# Nanobody edits at the surface of a CRM domain-containing protein

The surface this nanobody covers on its target, a CRM domain-containing protein, has three parts. A helix near the N-terminus offers aromatic and aliphatic side chains beside charged ones, neighbouring loops are rich in glutamate and lysine, and a helical stretch near the C-terminus mixes alanines with long polar residues.

Target sequence: MTSKERAYLKSLASNIEPSFQVGKSSLTPEVTAAIAEAFNTKEIVKIAVLKNCFDDPKEIASMVAERTHSQVVQVIGRKIVLYKENKDKSRKNGSSAAEKQAGK

Starting nanobody: QVQLVESGGGMVQPGGSLRLSCAASGFPIYFATMSWVRRAPGKGPEWVSSISRFGGRTLYADSVKGRFTISRDNAKNTLYLQMNSLKPEDTALYYCAKESVDEVGRYEDWGQGTQVTVSS

Every structure and binding outcome described here is computed rather than measured. Residues are numbered sequentially along each chain, not by an antibody scheme.

At the start, binder Y30 and F31 in CDR1 and F54 in CDR2 lie against the N-terminal helix. Binder R53 forms a salt bridge with target E43, and V104 in CDR3 pairs its backbone with that of target T41. Binder Y107 and the framework residues P45, W47 and W110 meet the C-terminal stretch. Each candidate is made from, and compared with, the best design so far, called the template.

## L59K and Y107L

Together, L59K and Y107L make predicted binding weaker. In the template, CDR2 residue L59 only grazes target R91, while Y107 in CDR3 rests on target A98 and hydrogen-bonds through its backbone to Q101. The candidate has no reliable pose, so its contacts are unknown. A lysine near an arginine could be unfavourable, as could the loss of the flat ring.

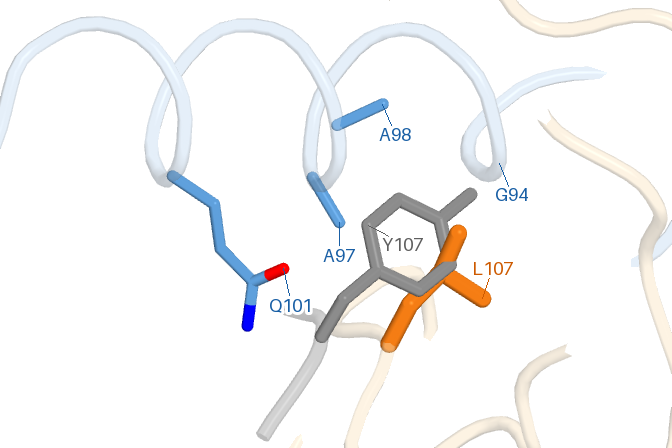
Y107L is shown near target G94, A97, A98 and Q101, with the old side chain gray, the new one orange and target residues blue. Each close-up shows one of several predicted models, with close polar atoms joined by dashes; only those that persist from model to model count as bonds in the text.

## D102L

With D102L, modelled engagement of the target wanes. The CDR3 aspartate makes only glancing contact with target T41 and K42. Leucine removes its charge while keeping a similar branched shape, but cannot be placed with confidence. The contacts do not explain the decline.

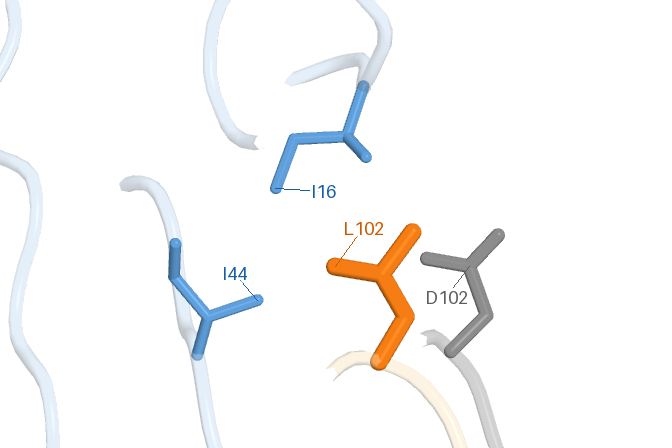
D102L is shown with target I16 and I44.

## T33D

The T33D form is predicted to grip the target less tightly. Binder T33, in CDR1, has no consistent target contact, and the candidate yields no dependable pose. A new carboxylate may be costly to accommodate at the base of the loop, but that is conjecture.

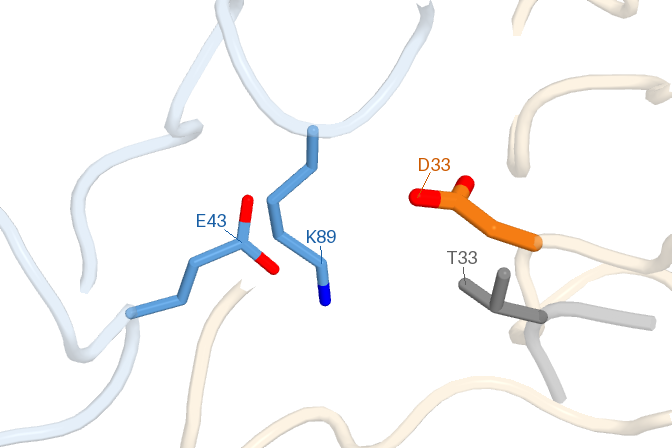
T33D is shown with target E43 and K89.

## Y30R and F31W

Computed binding strength for the Y30R and F31W candidate seems lower than for the template. Binder Y30 lies against target E5 and hydrogen-bonds to it, while binder F31 contacts target K4 and Y8. Arginine could in principle pair with glutamate, and tryptophan offers a larger ring, but no trustworthy pose supports either idea. Neither edit can be blamed individually.

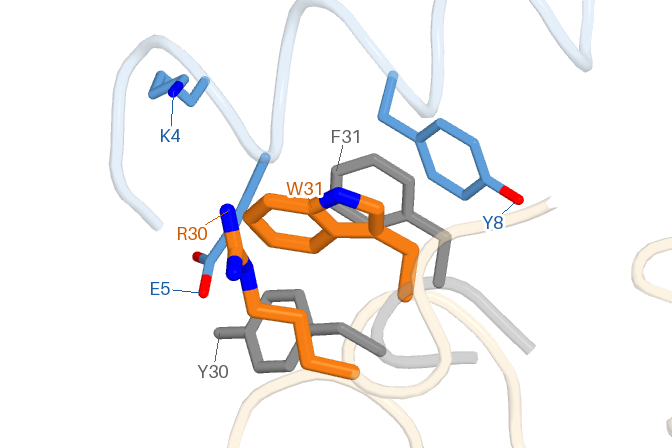
Y30R and F31W are shown with target K4, E5 and Y8.

## F31Y and Y107I

Combining F31Y with Y107I weakens predicted binding. The first adds a hydroxyl to the ring beside target K4 and Y8; the second replaces the ring on target A98 with a branched aliphatic group. The new arrangement is uncertain. As with leucine, isoleucine may cover that helix less well than tyrosine, though both come with a second edit.

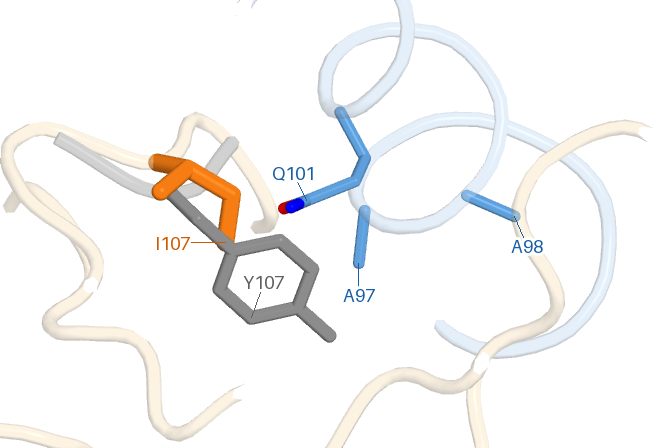
Y107I is shown with target A97, A98 and Q101.

## Y30D and R106N

With Y30D and R106N, engagement is expected to wane. Aspartate replaces the tyrosine that hydrogen-bonds to target E5, and asparagine replaces a CDR3 arginine that just brushes target Q101. No convincing pose emerges. Losing the ring and bringing a negative charge near target E5 is a plausible cost. The starting nanobody remains the template.

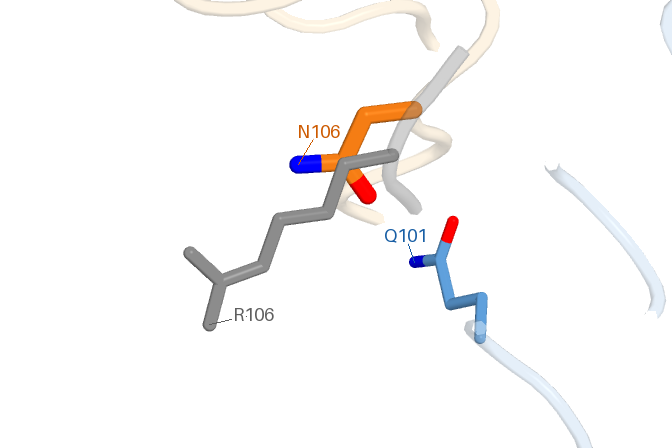
R106N is shown with target Q101.

## S52I

The S52I form is predicted to grip the target far more tightly. Serine at this CDR2 position hardly reaches target E85, whereas isoleucine packs against both E85 and R91. Charged side chains have hydrocarbon stems, and the larger nonpolar residue probably benefits from covering them. Elsewhere, binder W47 gains contact with target K92, and binder E99 comes near the like-charged target E43. S52I is carried forward.

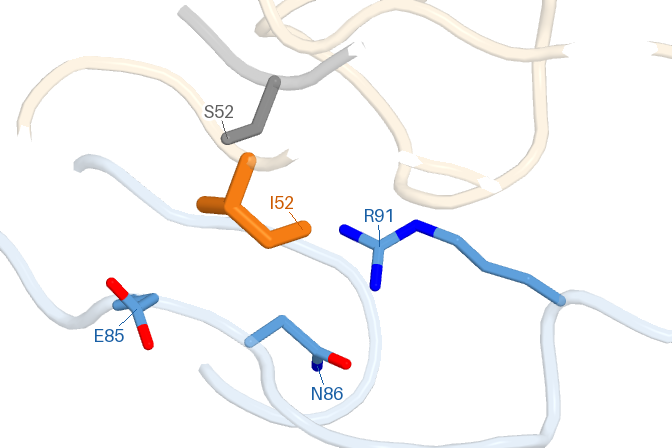
S52I is shown with target E85, N86 and R91.

## Y30K and F31Y

Modelled binding strength with Y30K and F31Y seems lower than for the template. Lysine trades the tyrosine's hydrogen bond and packing at target E5 for a salt bridge, while the ring at binder position 31 stays on target Y8. Binder W47 moves from target K92 to K89 and S90. Because water competes for charged groups, the salt bridge may not repay the lost packing, although the added hydroxyl could also matter.

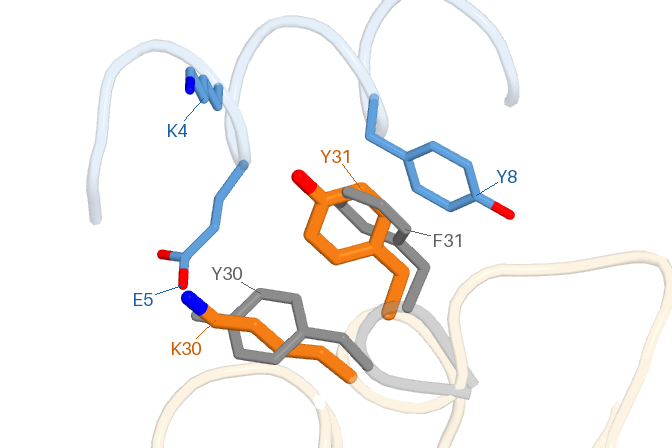
Y30K and F31Y are shown with target K4, E5 and Y8.

## V101I

V101I makes essentially no difference to predicted binding. Valine and isoleucine at this CDR3 position both sit against target L12 and I44. Either suits that hydrophobic patch, and the extra carbon finds no new partner here. The template keeps valine.

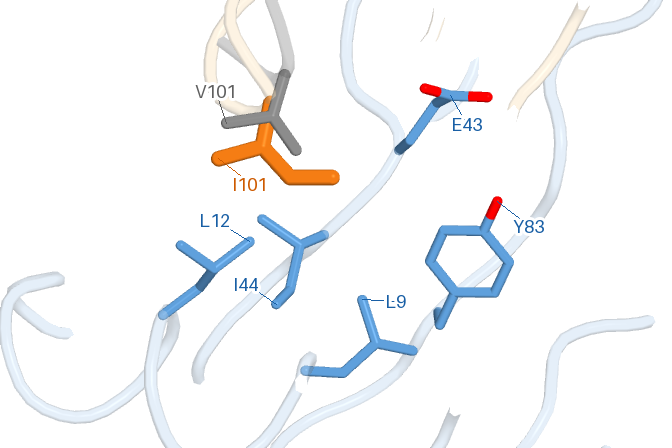
V101I is shown with target L9, L12, E43, I44 and Y83.

## E103D

With E103D, computed engagement persists about unchanged. The CDR3 glutamate skims target T41, and the shorter aspartate skims T41 and K42. Keeping the charge at such a peripheral position probably leaves little to gain or lose. The edit is not adopted here.

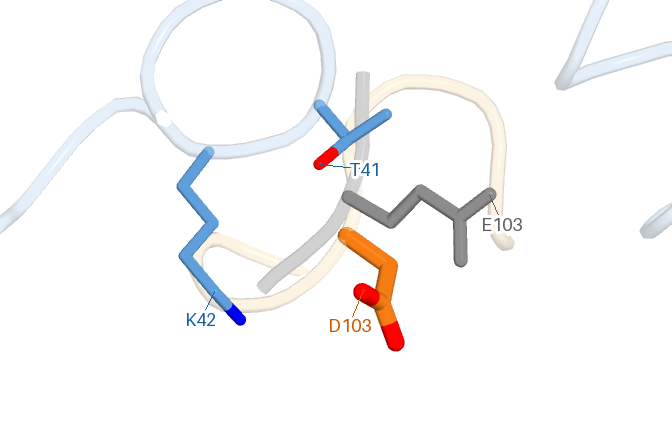
E103D is shown with target T41 and K42.

## V101I and E103D

The form carrying both V101I and E103D is predicted to grip more tightly. Binder I101 keeps target L12 and I44, adds packing against E43 and Y83, and forms a backbone-to-backbone hydrogen bond with E43. Binder D103 still scarcely meets target T41, but its neighbour D102 gains a backbone hydrogen bond to target K42.

Neither edit helps alone, so the pair may let CDR3 settle closer to the target. Neutral edits can be worth combining when they share a loop. Both join the template.

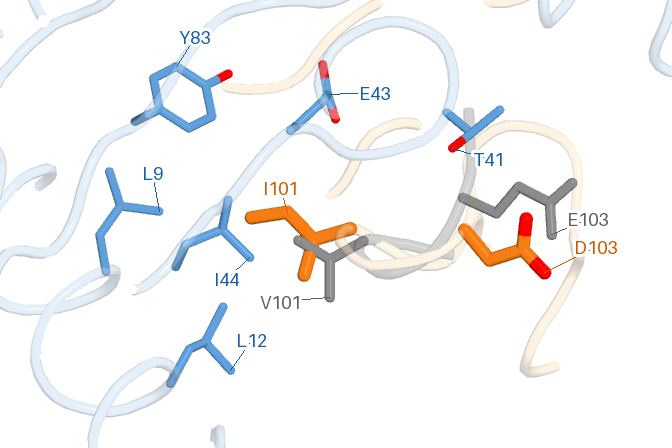
V101I and E103D are shown with target L12, T41, E43, I44 and Y83.

## F54Y and L59Y

Predicted binding strength with F54Y and L59Y is far lower than for the template. Binder F54 lies against target E5, L9 and Y83, but its replacement contacts E85 instead. Binder position 59 leaves target K87 and R91 for N93.

The pose shifts: binder F27 and P28 reach the N-terminal helix, while binder F31, P45 and I52 lose target K4, A98 and E85, respectively. The site around target L9 may not tolerate a hydroxyl, but extra bulk at position 59 could also drive the movement.

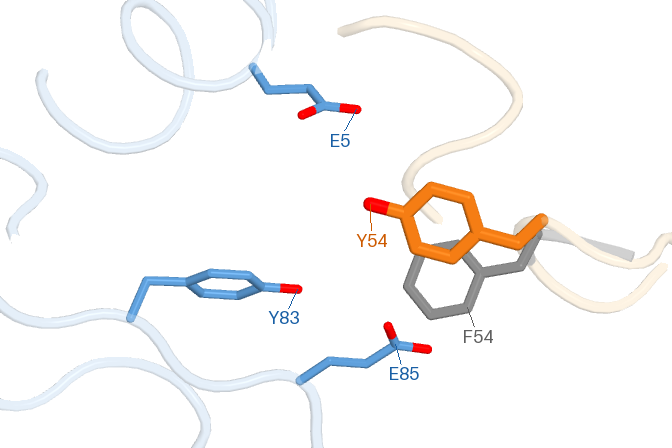
F54Y is shown with target E5, Y83 and E85, with the old binder laid onto the new pose.

## F54M and Y107R

F54M and Y107R together make modelled binding much weaker. Methionine retains the phenylalanine's target partners, E5, L9 and Y83. Arginine gives up the tyrosine's contacts with target A98 and Q101 and hydrogen-bonds to the backbone of R91. Binder P45 also loses target A98. This suggests a disturbed hold on the C-terminal helix, although methionine may fit less well even with the same partners.

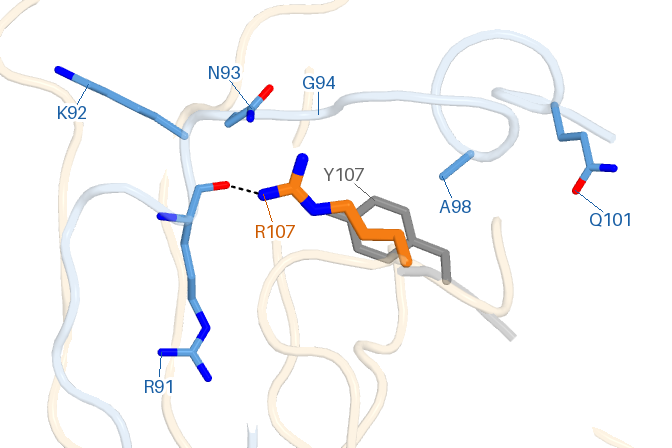
Y107R is shown with target R91, G94, A98 and Q101.

## E99Y

With E99Y, predicted engagement falls sharply. Binder E99, in CDR3, sits near the like-charged target E43 but also forms a salt bridge with R91. Tyrosine instead leans on target S90 and hydrogen-bonds to its backbone. Binder V37 gains target A98, while binder D102 loses its backbone hydrogen bond to target K42. The salt bridge is probably worth more than relief from the nearby repulsion.

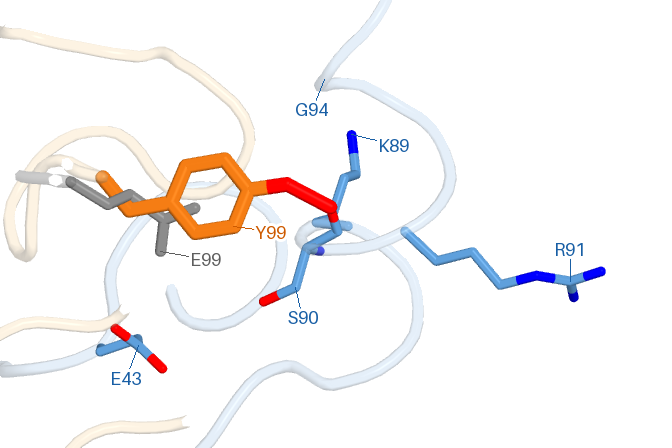
E99Y is shown with target E43, K89, S90, R91 and G94.

## D102L and G105R

The form with D102L and G105R is expected to grip the target more tightly. Binder position 102 exchanges its salt bridge and backbone hydrogen bond with target K42 for hydrophobic contact with I16. Binder G105, also in CDR3, only skirts target G94, A97 and A98, whereas arginine reaches T41 and S90. Binder V104 loses contact with target K42.

The new packing apparently outweighs these losses. D102L alone is unfavourable in the starting nanobody, so either its effect depends on its surroundings or G105R compensates for it. Both edits enter the template.

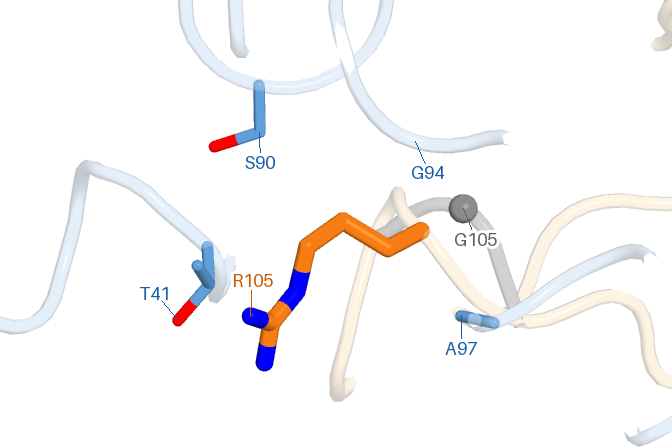
G105R is shown with target T41, S90, G94 and A97.

## R106Y

Computed binding strength for R106Y seems level with the template. Arginine rests against target Q101, and tyrosine against A98. The pose shifts, taking binder P45 and Y107 off target A98 and binder V104 off target R91. The new contact may simply offset those it displaces, and the template keeps arginine.

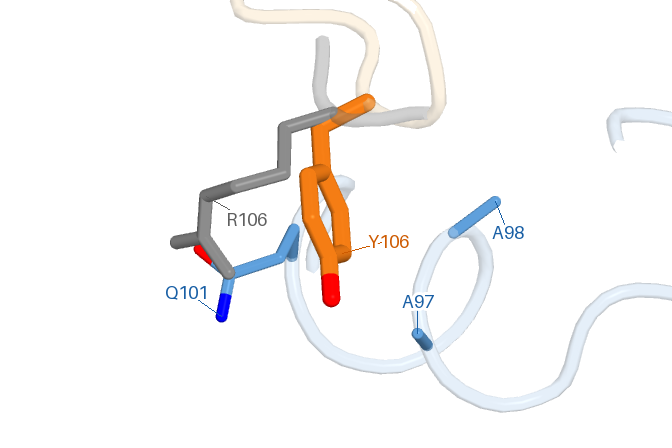
R106Y is shown with target A97, A98 and Q101.

## F31I and E99Y

Pairing F31I with E99Y makes predicted binding far weaker. Isoleucine keeps target Y8 but loses K4, and tyrosine replaces the salt bridge to target R91 with packing on K89 and N93. As the pose moves, binder L59, I101 and V104 lose target K87, L12 and R91, respectively. E99Y is very costly alone in an earlier template, so it may account for much of this result; the share of F31I is unknown.

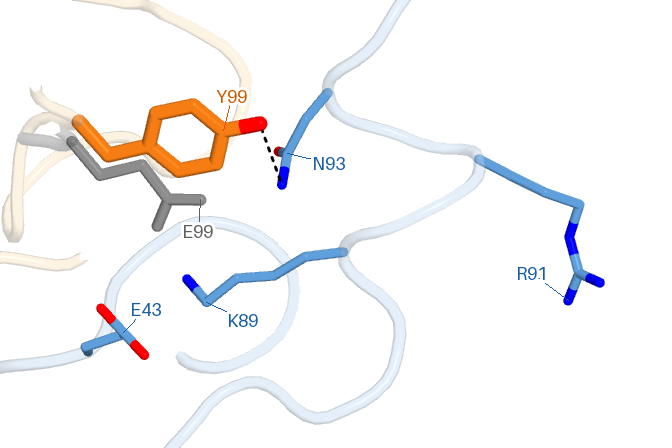
E99Y is shown with target E43, K89, R91 and N93.

## E99N and V104P

With E99N and V104P, modelled engagement drops steeply. Asparagine loses the salt bridge to target R91 and finds no lasting partner. Proline still contacts target T41, E43 and N86 and adds K42, but loses R91 and the backbone hydrogen bond with T41, perhaps because it has no amide hydrogen to donate. Binder I101 also slips off target E43 and Y83. Either edit could unsettle CDR3.

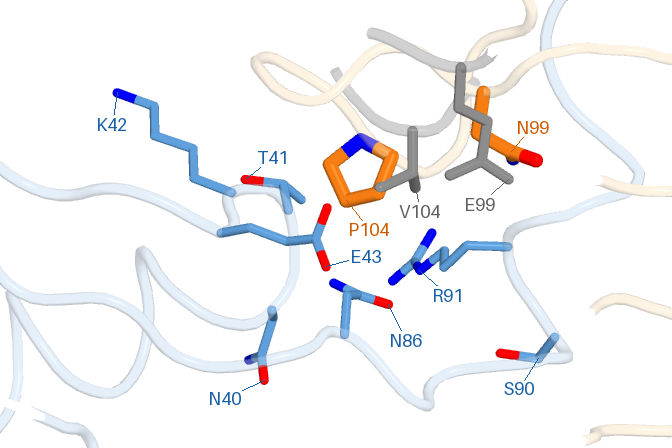
E99N and V104P are shown with target T41, K42, E43, N86 and R91.

## The resulting design

The best design carries S52I, V101I, D102L, E103D and G105R. It has a confidently modelled interface and is predicted to bind far more strongly than the start.

Final nanobody: QVQLVESGGGMVQPGGSLRLSCAASGFPIYFATMSWVRRAPGKGPEWVSSIIRFGGRTLYADSVKGRFTISRDNAKNTLYLQMNSLKPEDTALYYCAKESILDVRRYEDWGQGTQVTVSS

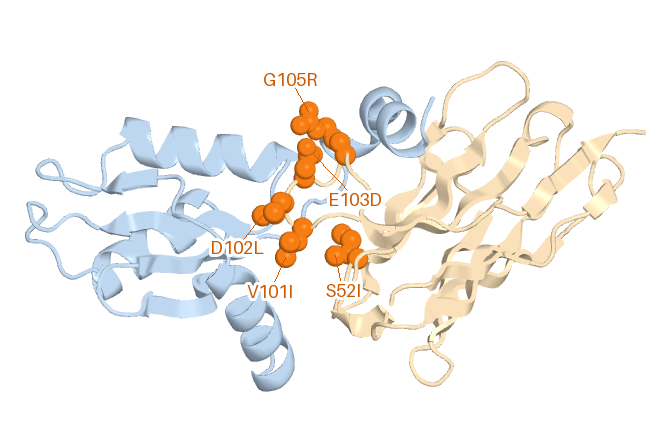
The whole final complex is shown with the target pale blue, the binder pale orange and the side chains that differ from the start as orange spheres.

## What this target wants from a binder

Against the N-terminal helix, the predictions favour the binder's aromatic Y30, F31 and F54. Along the C-terminal stretch they favour Y107, accompanied by framework P45, W47 and W110. The evidence for these CDR aromatics comes from paired edits, and the framework residues are untested.

Between the helices, the predictions favour aliphatic side chains: binder I52 against target E85, binder I101 (together with D103) on target L12, I44 and Y83, and binder L102 (together with the long R105) on target I16. Polar anchors surround this packing. Binder R53, R57 and E99 form salt bridges with target E43, E85 and R91, respectively, and the backbones of binder I101 and V104 pair with target E43 and T41.

Above all, the predictions favour keeping binder E99, since every candidate that replaces it fares far worse. Less conclusively, they argue against a charge at binder position 30, tyrosines at 54 and 59, proline at 104 and loss of the ring at 107.